The target is the C-terminal domain of a toxin co-regulated pilus biosynthesis protein Q from Oxalobacteraceae: MPPAPVKAAPPPLPTWEILPRDRSVRTALERWTASAGWQLSWELAVDYPVVARTSISGTFETAVEAVAQSLERAEVPVKAVMYRGNRVLRIVAKGSE

Our starting binder is a nanobody: QVQLVESGGGLVQSGDSLRLSCTASGRTSSLNVMGWYRQAPGKRRELVADIIGDKFANYADSVKGRFTISRDNTKDTVYLQMNSLKPEDTAVYYCNAFSLFRPLDYWGKGTQVTVSS

Here is the predicted structure of the unmutated complex.
């Protein structure tokens, strides 16, 4: 039968996955924002394909920053703007603001 | 057209430290994620740690607090600092580098880490 109780471990950090089935960064972020209770405003004319799986451990904000950094060498570099008060994430072209 | 070369493996005693290095050469500008996997005899290859860019690291639960991954900001080199090594860490460690957005995925040949009790 199952064992004696173990002292409670700290909760694990959330994990934010980018998956090939998302097909694009926009779709991945739509999934993340829905899960986190945020709204996404995708303000780019372009999107970015997703062809590999990865995960990011940390807060929603950390995960969003990782995506933005991974696109900083893209043809249209990306800036993530987060409004914590009303939980809006804007994805804009770097330098458009 | 990318080559990954690992170094730093070896035989050490339980409680020792090792530092693994992996240098990528060739057309590396599109490689968003670099990291380390390991495979022990009779086990599946498992993620140890990876890093997106030079800031956003992830670790397997079994190595958190003991291992640290880092990347040189100006070089295509990642490091795995392995502290408080245990016999369970014995494995071949493979460097991996890939792109999230292009079909580019490269593996090193691996470096052996053996931790004796």
């Amino acid at each position: 039968m199952p064992p004696a109780p173990v002292k409670a471990a700290p909760p694990p950090l959330p994990t934010w996955e980018i998956l090939p089935r998302d097909r694009s960064v926009r779709t991945a972020l739509e999934r993340w924002t829905a899960s986190a209770g945020w709204q996404l405003s995708w303000e780019l004319a372009v999107d970015y394909p997703v062809v590999a799986r990865t995960s990011i451990s940390g807060t929603f904000e950390t995960a969003v920053e990782a995506v933005a950094q991974s696109l900083e060498r893209a043809e249209v570099p990306v800036k993530a703007v987060m409004y914590r008060g009303n939980r809006v994430l804007r994805i804009v072209a770097k330098g458009s603001e | 057209q990318v080559q990954l070369v690992e170094s730093g493996g070896g035989l050490v005693q339980s409680g020792d430290s090792l530092r693994l290095s992996c240098t990528a050469s060739g057309r590396t500008s599109s490689l968003n994620v670099m990291g380390w996997y390991r495979q022990a005899p009779g086990k599946r290859r498992e993620l140890v740690a990876d890093i997106i860019g030079d800031k956003f690291a992830n670790y397997a639960d079994s190595v958190k607090g003991r291992f640290t991954i880092s990347r040189d900001n100006t070089k295509d080199t990642v490091y795995l600092q392995m502290n408080s090594l245990k016999p369970e860490d014995t494995a071949v460690y493979y460097c991996n580098a890939f792109s999230l957005f292009r079909p580019l995925d490269y593996w090193g040949k691996g470096t052996q880490v053996t931790v004796s009790s």

We number sequentially along each chain, without an antibody numbering scheme. All structures and binding effects here are model predictions, and experiments could tell a different story.

The site comprises a target loop, P49 to R53, the strand T54 to S57, and a helical face from T62 to L71, with I18 and V25 nearby. The binder's CDR2 lies against the strand and helix, CDR3 pairs with the loop's backbone, and CDR1 hydrogen bonds to the target at S70 and R73. Mutations are always in the binder, and the best design so far is the parent.

## Step 1: D54G+A57P+F98Y

Binding under D54G+A57P+F98Y is predicted to be impaired. In the parent, D54 hydrogen bonds to target Q69, A57 has no lasting contact, and F98 rests on target A52. Glycine gives up that hydrogen-bonding side chain, but the variant has no reliable pose, and we cannot single out a cause.

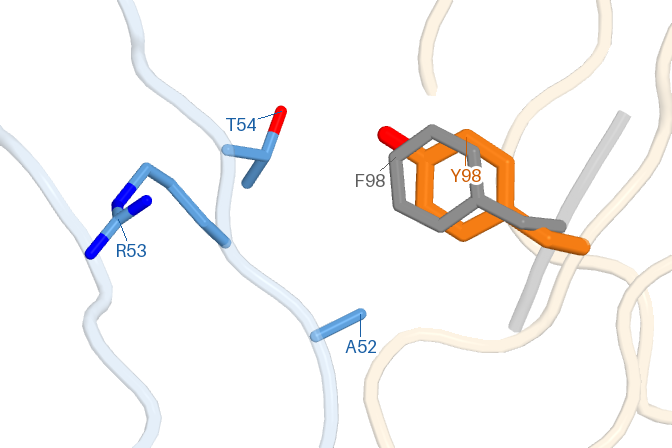
F98Y is shown near target A52, R53 and T54, with the old side chain gray, the new one orange and the target's residues blue. In every panel, a dashed line is a polar contact in that particular model; the text follows the consensus of the predictions, so the two can differ.

## Step 2: S29D+D54K+F101V

Carrying S29D+D54K+F101V, the modelled complex appears less stable than the parent. The backbone of S29 normally bonds to target R73, while F101 nestles against target V25, S70 and L71. Shrinking that ring or reversing the charge at 54 could each be costly, but the pose is too uncertain to say.

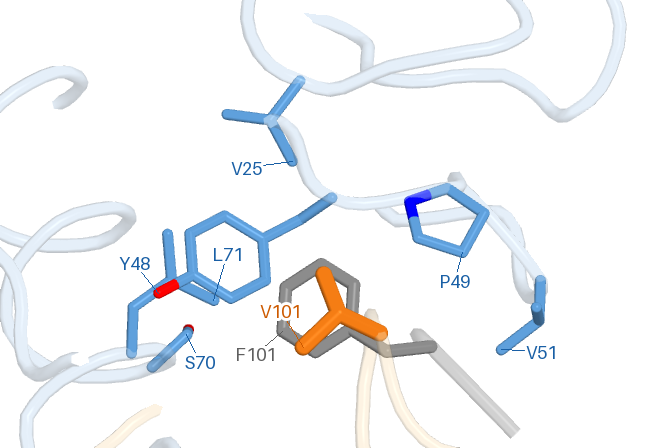
F101V is shown with target V25, P49, V51, S70 and L71.

## Step 3: A57P

Carrying A57P, the binder is predicted to bind better than the parent. Neither residue has a steady hold on the target, so contacts don't explain the gain. Proline restricts the backbone and may brace CDR2. We keep it, and the loss in step 1 now points toward the other mutations.

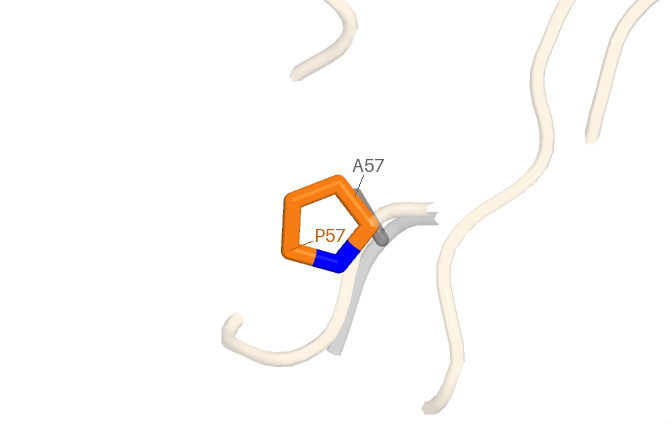
A57P is shown, with no target residue near enough to draw.

## Step 4: K55R

Predicted binding under K55R is essentially preserved. Lysine in this CDR2 position only grazes target Q69, whereas arginine forms a salt bridge with target E65. Perhaps the pairing only repays the cost of taking both charges away from water. The parent stays.

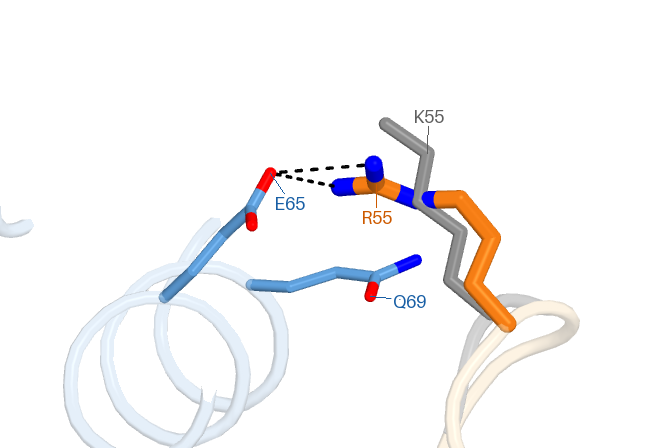
K55R is shown with target E65 and Q69.

## Step 5: R102F

With R102F, the computed complex appears far less stable than the parent. R102, in CDR3, merely brushes target V51, yet with phenylalanine the binder finds no convincing placement. So light a contact doesn't explain this; arginine may support the loop's shape or suit its exposure to water.

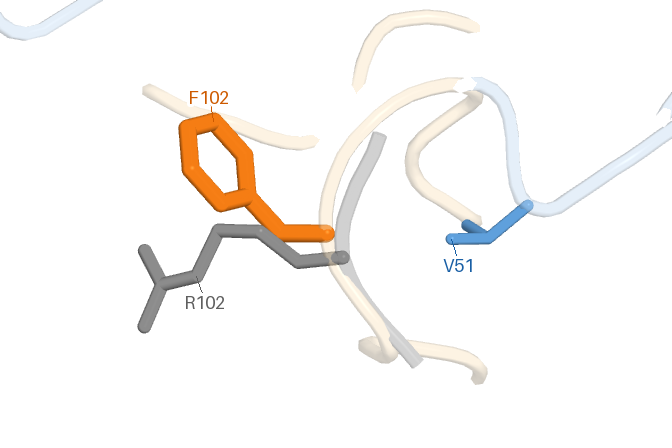
R102F is shown beside target V51.

## Step 6: F98Y

Carrying F98Y alone, the binder is expected to bind worse than the parent. Both rings lie against target A52, so the contacts give no clear reason. The added hydroxyl may be poorly accommodated beside this small apolar residue, which could also have contributed in step 1.

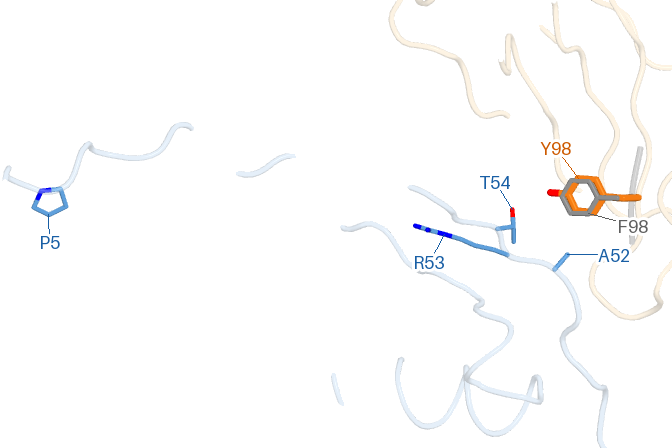
F98Y is shown with target P5, A52, R53 and T54.

## Step 7: I52L+K55R+F56Y

Binding under I52L+K55R+F56Y is predicted to be greatly improved. Leucine takes over isoleucine's contact with target I56. R55 pairs with target E65 and hydrogen bonds to Q69. Y56 retains the old ring's packing on target T62 and A66, but lets go of E65 and Q69.

Since K55R alone was neutral, the gain probably involves the other mutations, perhaps with the ring making room for arginine. We cannot divide the credit, and all three go forward.

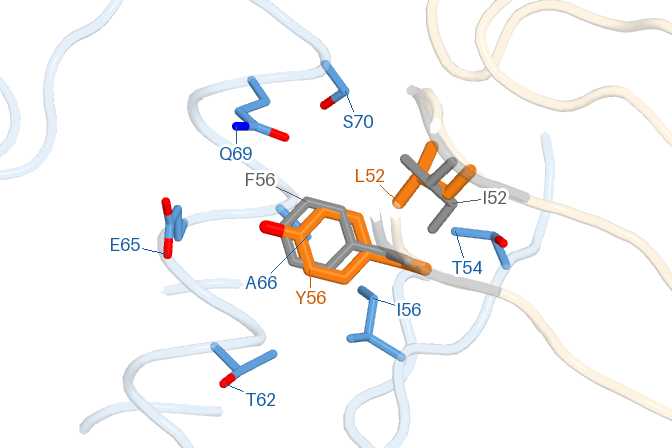
F56Y and I52L are shown with target I56, T62, E65, A66 and Q69.

## Step 8: P103M

With P103M, the modelled complex appears much less stable than the parent. Proline makes only glancing contact with target V51, and the methionine variant has no dependable pose. A plausible inference is that the rigid ring holds CDR3 in shape.

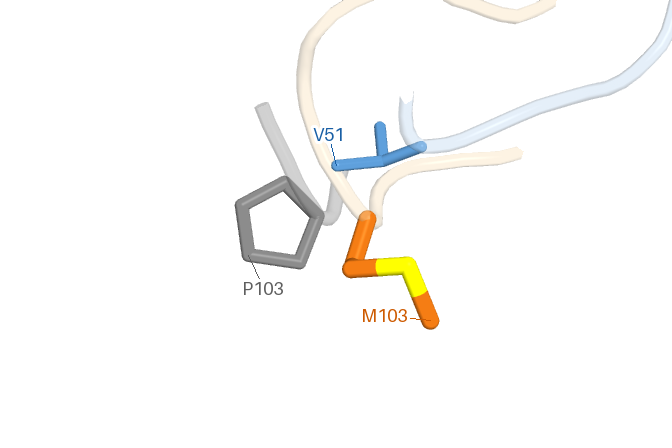
P103M is shown beside target V51.

## Step 9: L100S

Carrying L100S, the binder is predicted to bind far worse than the parent. Leucine covers target A52 and T54, while its backbone pairs with V51. Serine keeps that pairing and adds hydrogen bonds to the A52 backbone and to T54, but loses the packing.

Elsewhere, binder L52 reaches target T54 and N58 bonds to target S57, while N32 releases the target's S70 backbone. The new polar contacts apparently cannot make up for leucine's hydrophobic bulk.

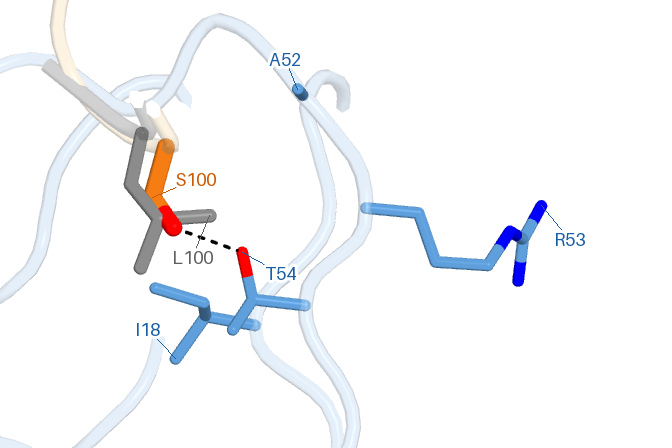
L100S is shown with target I18, A52, R53 and T54.

## Step 10: G53L

Predicted binding under G53L is improved. Glycine makes no consistent contact, whereas leucine extends from CDR2 to Q69 and S70 on the target helix. Binder Y56 also settles against target I56. Leucine probably fills vacant space, since even polar residues offer carbon atoms to pack against. This becomes the parent.

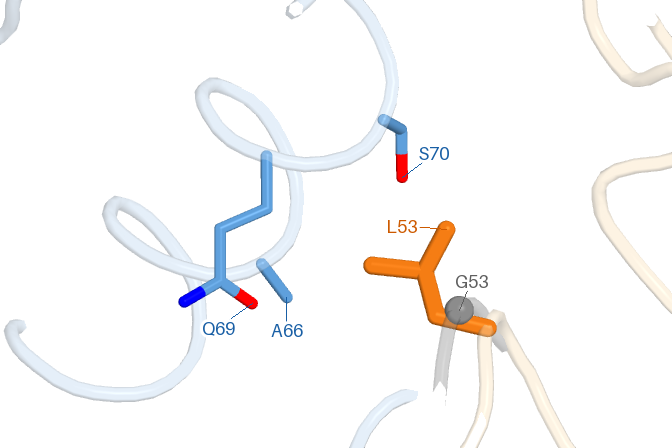
G53L is shown with target A66, Q69 and S70.

## Step 11: F98N

With F98N, the computed complex appears far less stable than the parent. Asparagine scarcely reaches target A52, which the ring had covered, and a new contact between binder F101 and target V50 does not compensate. Together with step 6, this suggests that position 98 prefers a large, wholly apolar side chain.

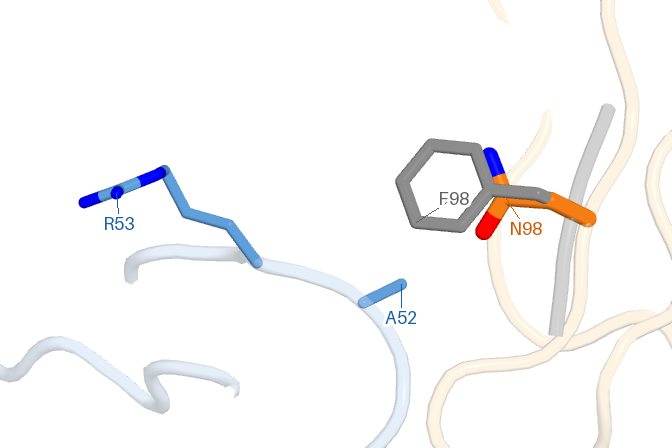
F98N is shown with target A52 and R53.

## Step 12: Y56I+N58T+P103I

Carrying Y56I+N58T+P103I, the binder is expected to bind much worse than the parent. There, Y56 spans target I56, T62 and A66 and hydrogen bonds to Q69, N58 bonds to the target's S55 backbone, and P103 skims target V51. No trustworthy pose emerges. Losing the proline echoes step 8, but the shorter CDR2 side chains may matter too.

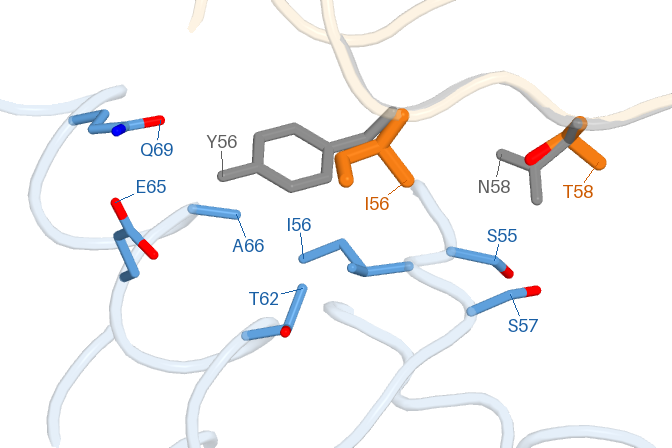
Y56I and N58T are overlaid on the parent's pose, with target S55, I56, S57, T62, A66 and Q69.

## Step 13: L52F+L100V+F101M

Binding under L52F+L100V+F101M is predicted to be severely impaired. F52 extends beyond target I56 to T54, A66 and S70, and binder L53 gains A66. V100 keeps its backbone pairing and T54 contact, but trades packing on target A52 for I18. M101 holds target L71 while losing V25 and S70.

The hydrogen bonds from binder N32 and Y56 also disappear. The bigger ring may displace its neighbors, or CDR3 may fit less snugly; these mutations cannot be disentangled.

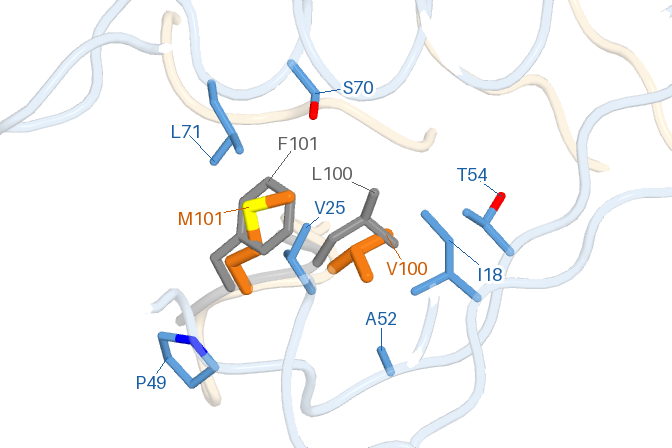
L100V and F101M are shown with target I18, V25, A52, T54, S70 and L71.

## Step 14: N58W

With N58W, the modelled complex appears less stable than the parent. Asparagine hydrogen bonds to the backbone of target S55, which tryptophan hardly meets. The exposed edge of this strand seems better served by a compact polar partner than by a bulky ring.

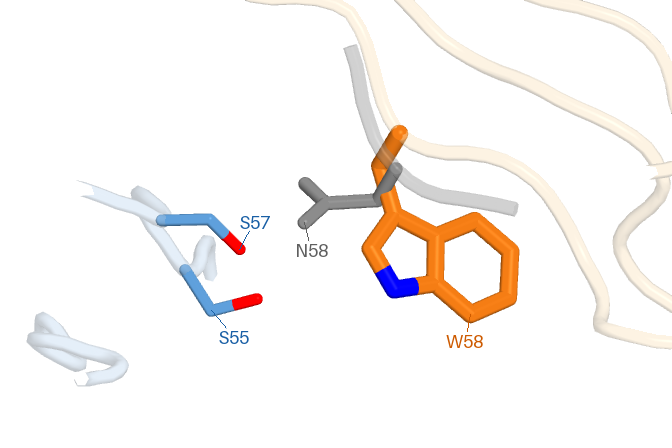
N58W is shown with target S55 and S57.

## Step 15: L52F+L53A+N58D

Carrying L52F+L53A+N58D, the binder is predicted to bind far worse than the parent. We get no reliable pose, so we reason from the old contacts. Phenylalanine could crowd target I56, alanine has little reach toward target Q69 and S70, and aspartate lacks the amide that can donate a hydrogen bond to the target strand. Any of these might contribute.

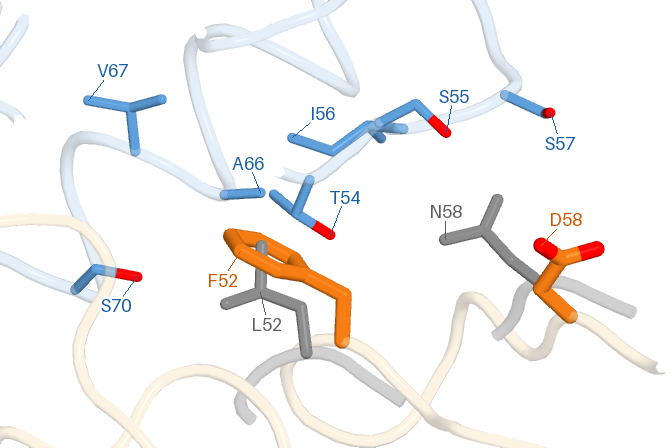
L52F and N58D are shown with target T54, S55, I56, S57, A66 and S70.

## Step 16: V33N+L53Q+Y56I

Predicted binding under V33N+L53Q+Y56I is heavily impaired. V33, in CDR1, has only a marginal contact with target T54, whereas L53 and Y56 both lie on the target helix. The mutations make 33 and 53 polar and remove the ring and hydroxyl at 56. The pose is again unresolved, leaving their separate effects unknown.

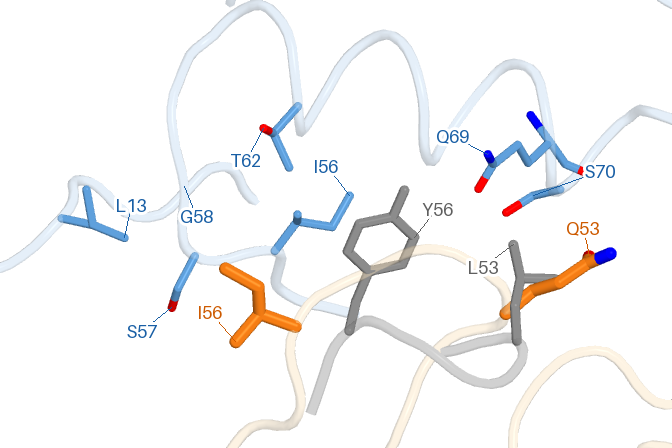
Y56I and L53Q are overlaid on the parent's pose, with target I56, T62, Q69 and S70.

## What this target wants

The best design comes from step 10 and carries I52L+G53L+K55R+F56Y+A57P. It has a confidently modelled interface and is predicted to bind far better than the start.

Its sequence is: QVQLVESGGGLVQSGDSLRLSCTASGRTSSLNVMGWYRQAPGKRRELVADILLDRYPNYADSVKGRFTISRDNTKDTVYLQMNSLKPEDTAVYYCNAFSLFRPLDYWGKGTQVTVSS

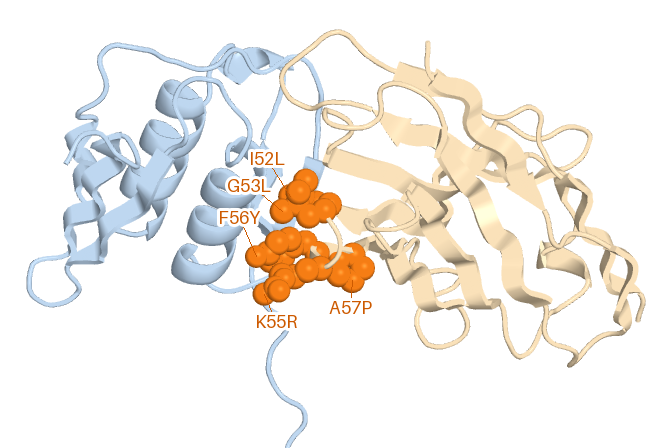
The final complex shows the target in pale blue and the binder in pale orange, with side chains that differ from the start as orange spheres.

In CDR2, the predictions favor leucine at 53 against target Q69 and S70, and proline at 57. They favor L52 on target I56 and Y56 along the helix, though only as a package with R55, whose salt bridge is not among the final design's steady contacts. Asparagine suits 58, bonding to the target's S55 backbone, and N32 in CDR1 makes a similar bond at S70.

In CDR3, they favor hydrophobic coverage: F98 on target A52, and L100 on A52 and T54 with its backbone paired to V51. F101 sits against V25, S70 and L71, although its replacements were never tested alone.

The predictions argue against polar groups at 98, a small polar residue at 100, a bulky ring at 58, and casual replacement of R102 or P103, however little those two touch the target. Overall, they favor close apolar packing from loops that hold their shape, and extra polar contacts alone bring no predicted gain.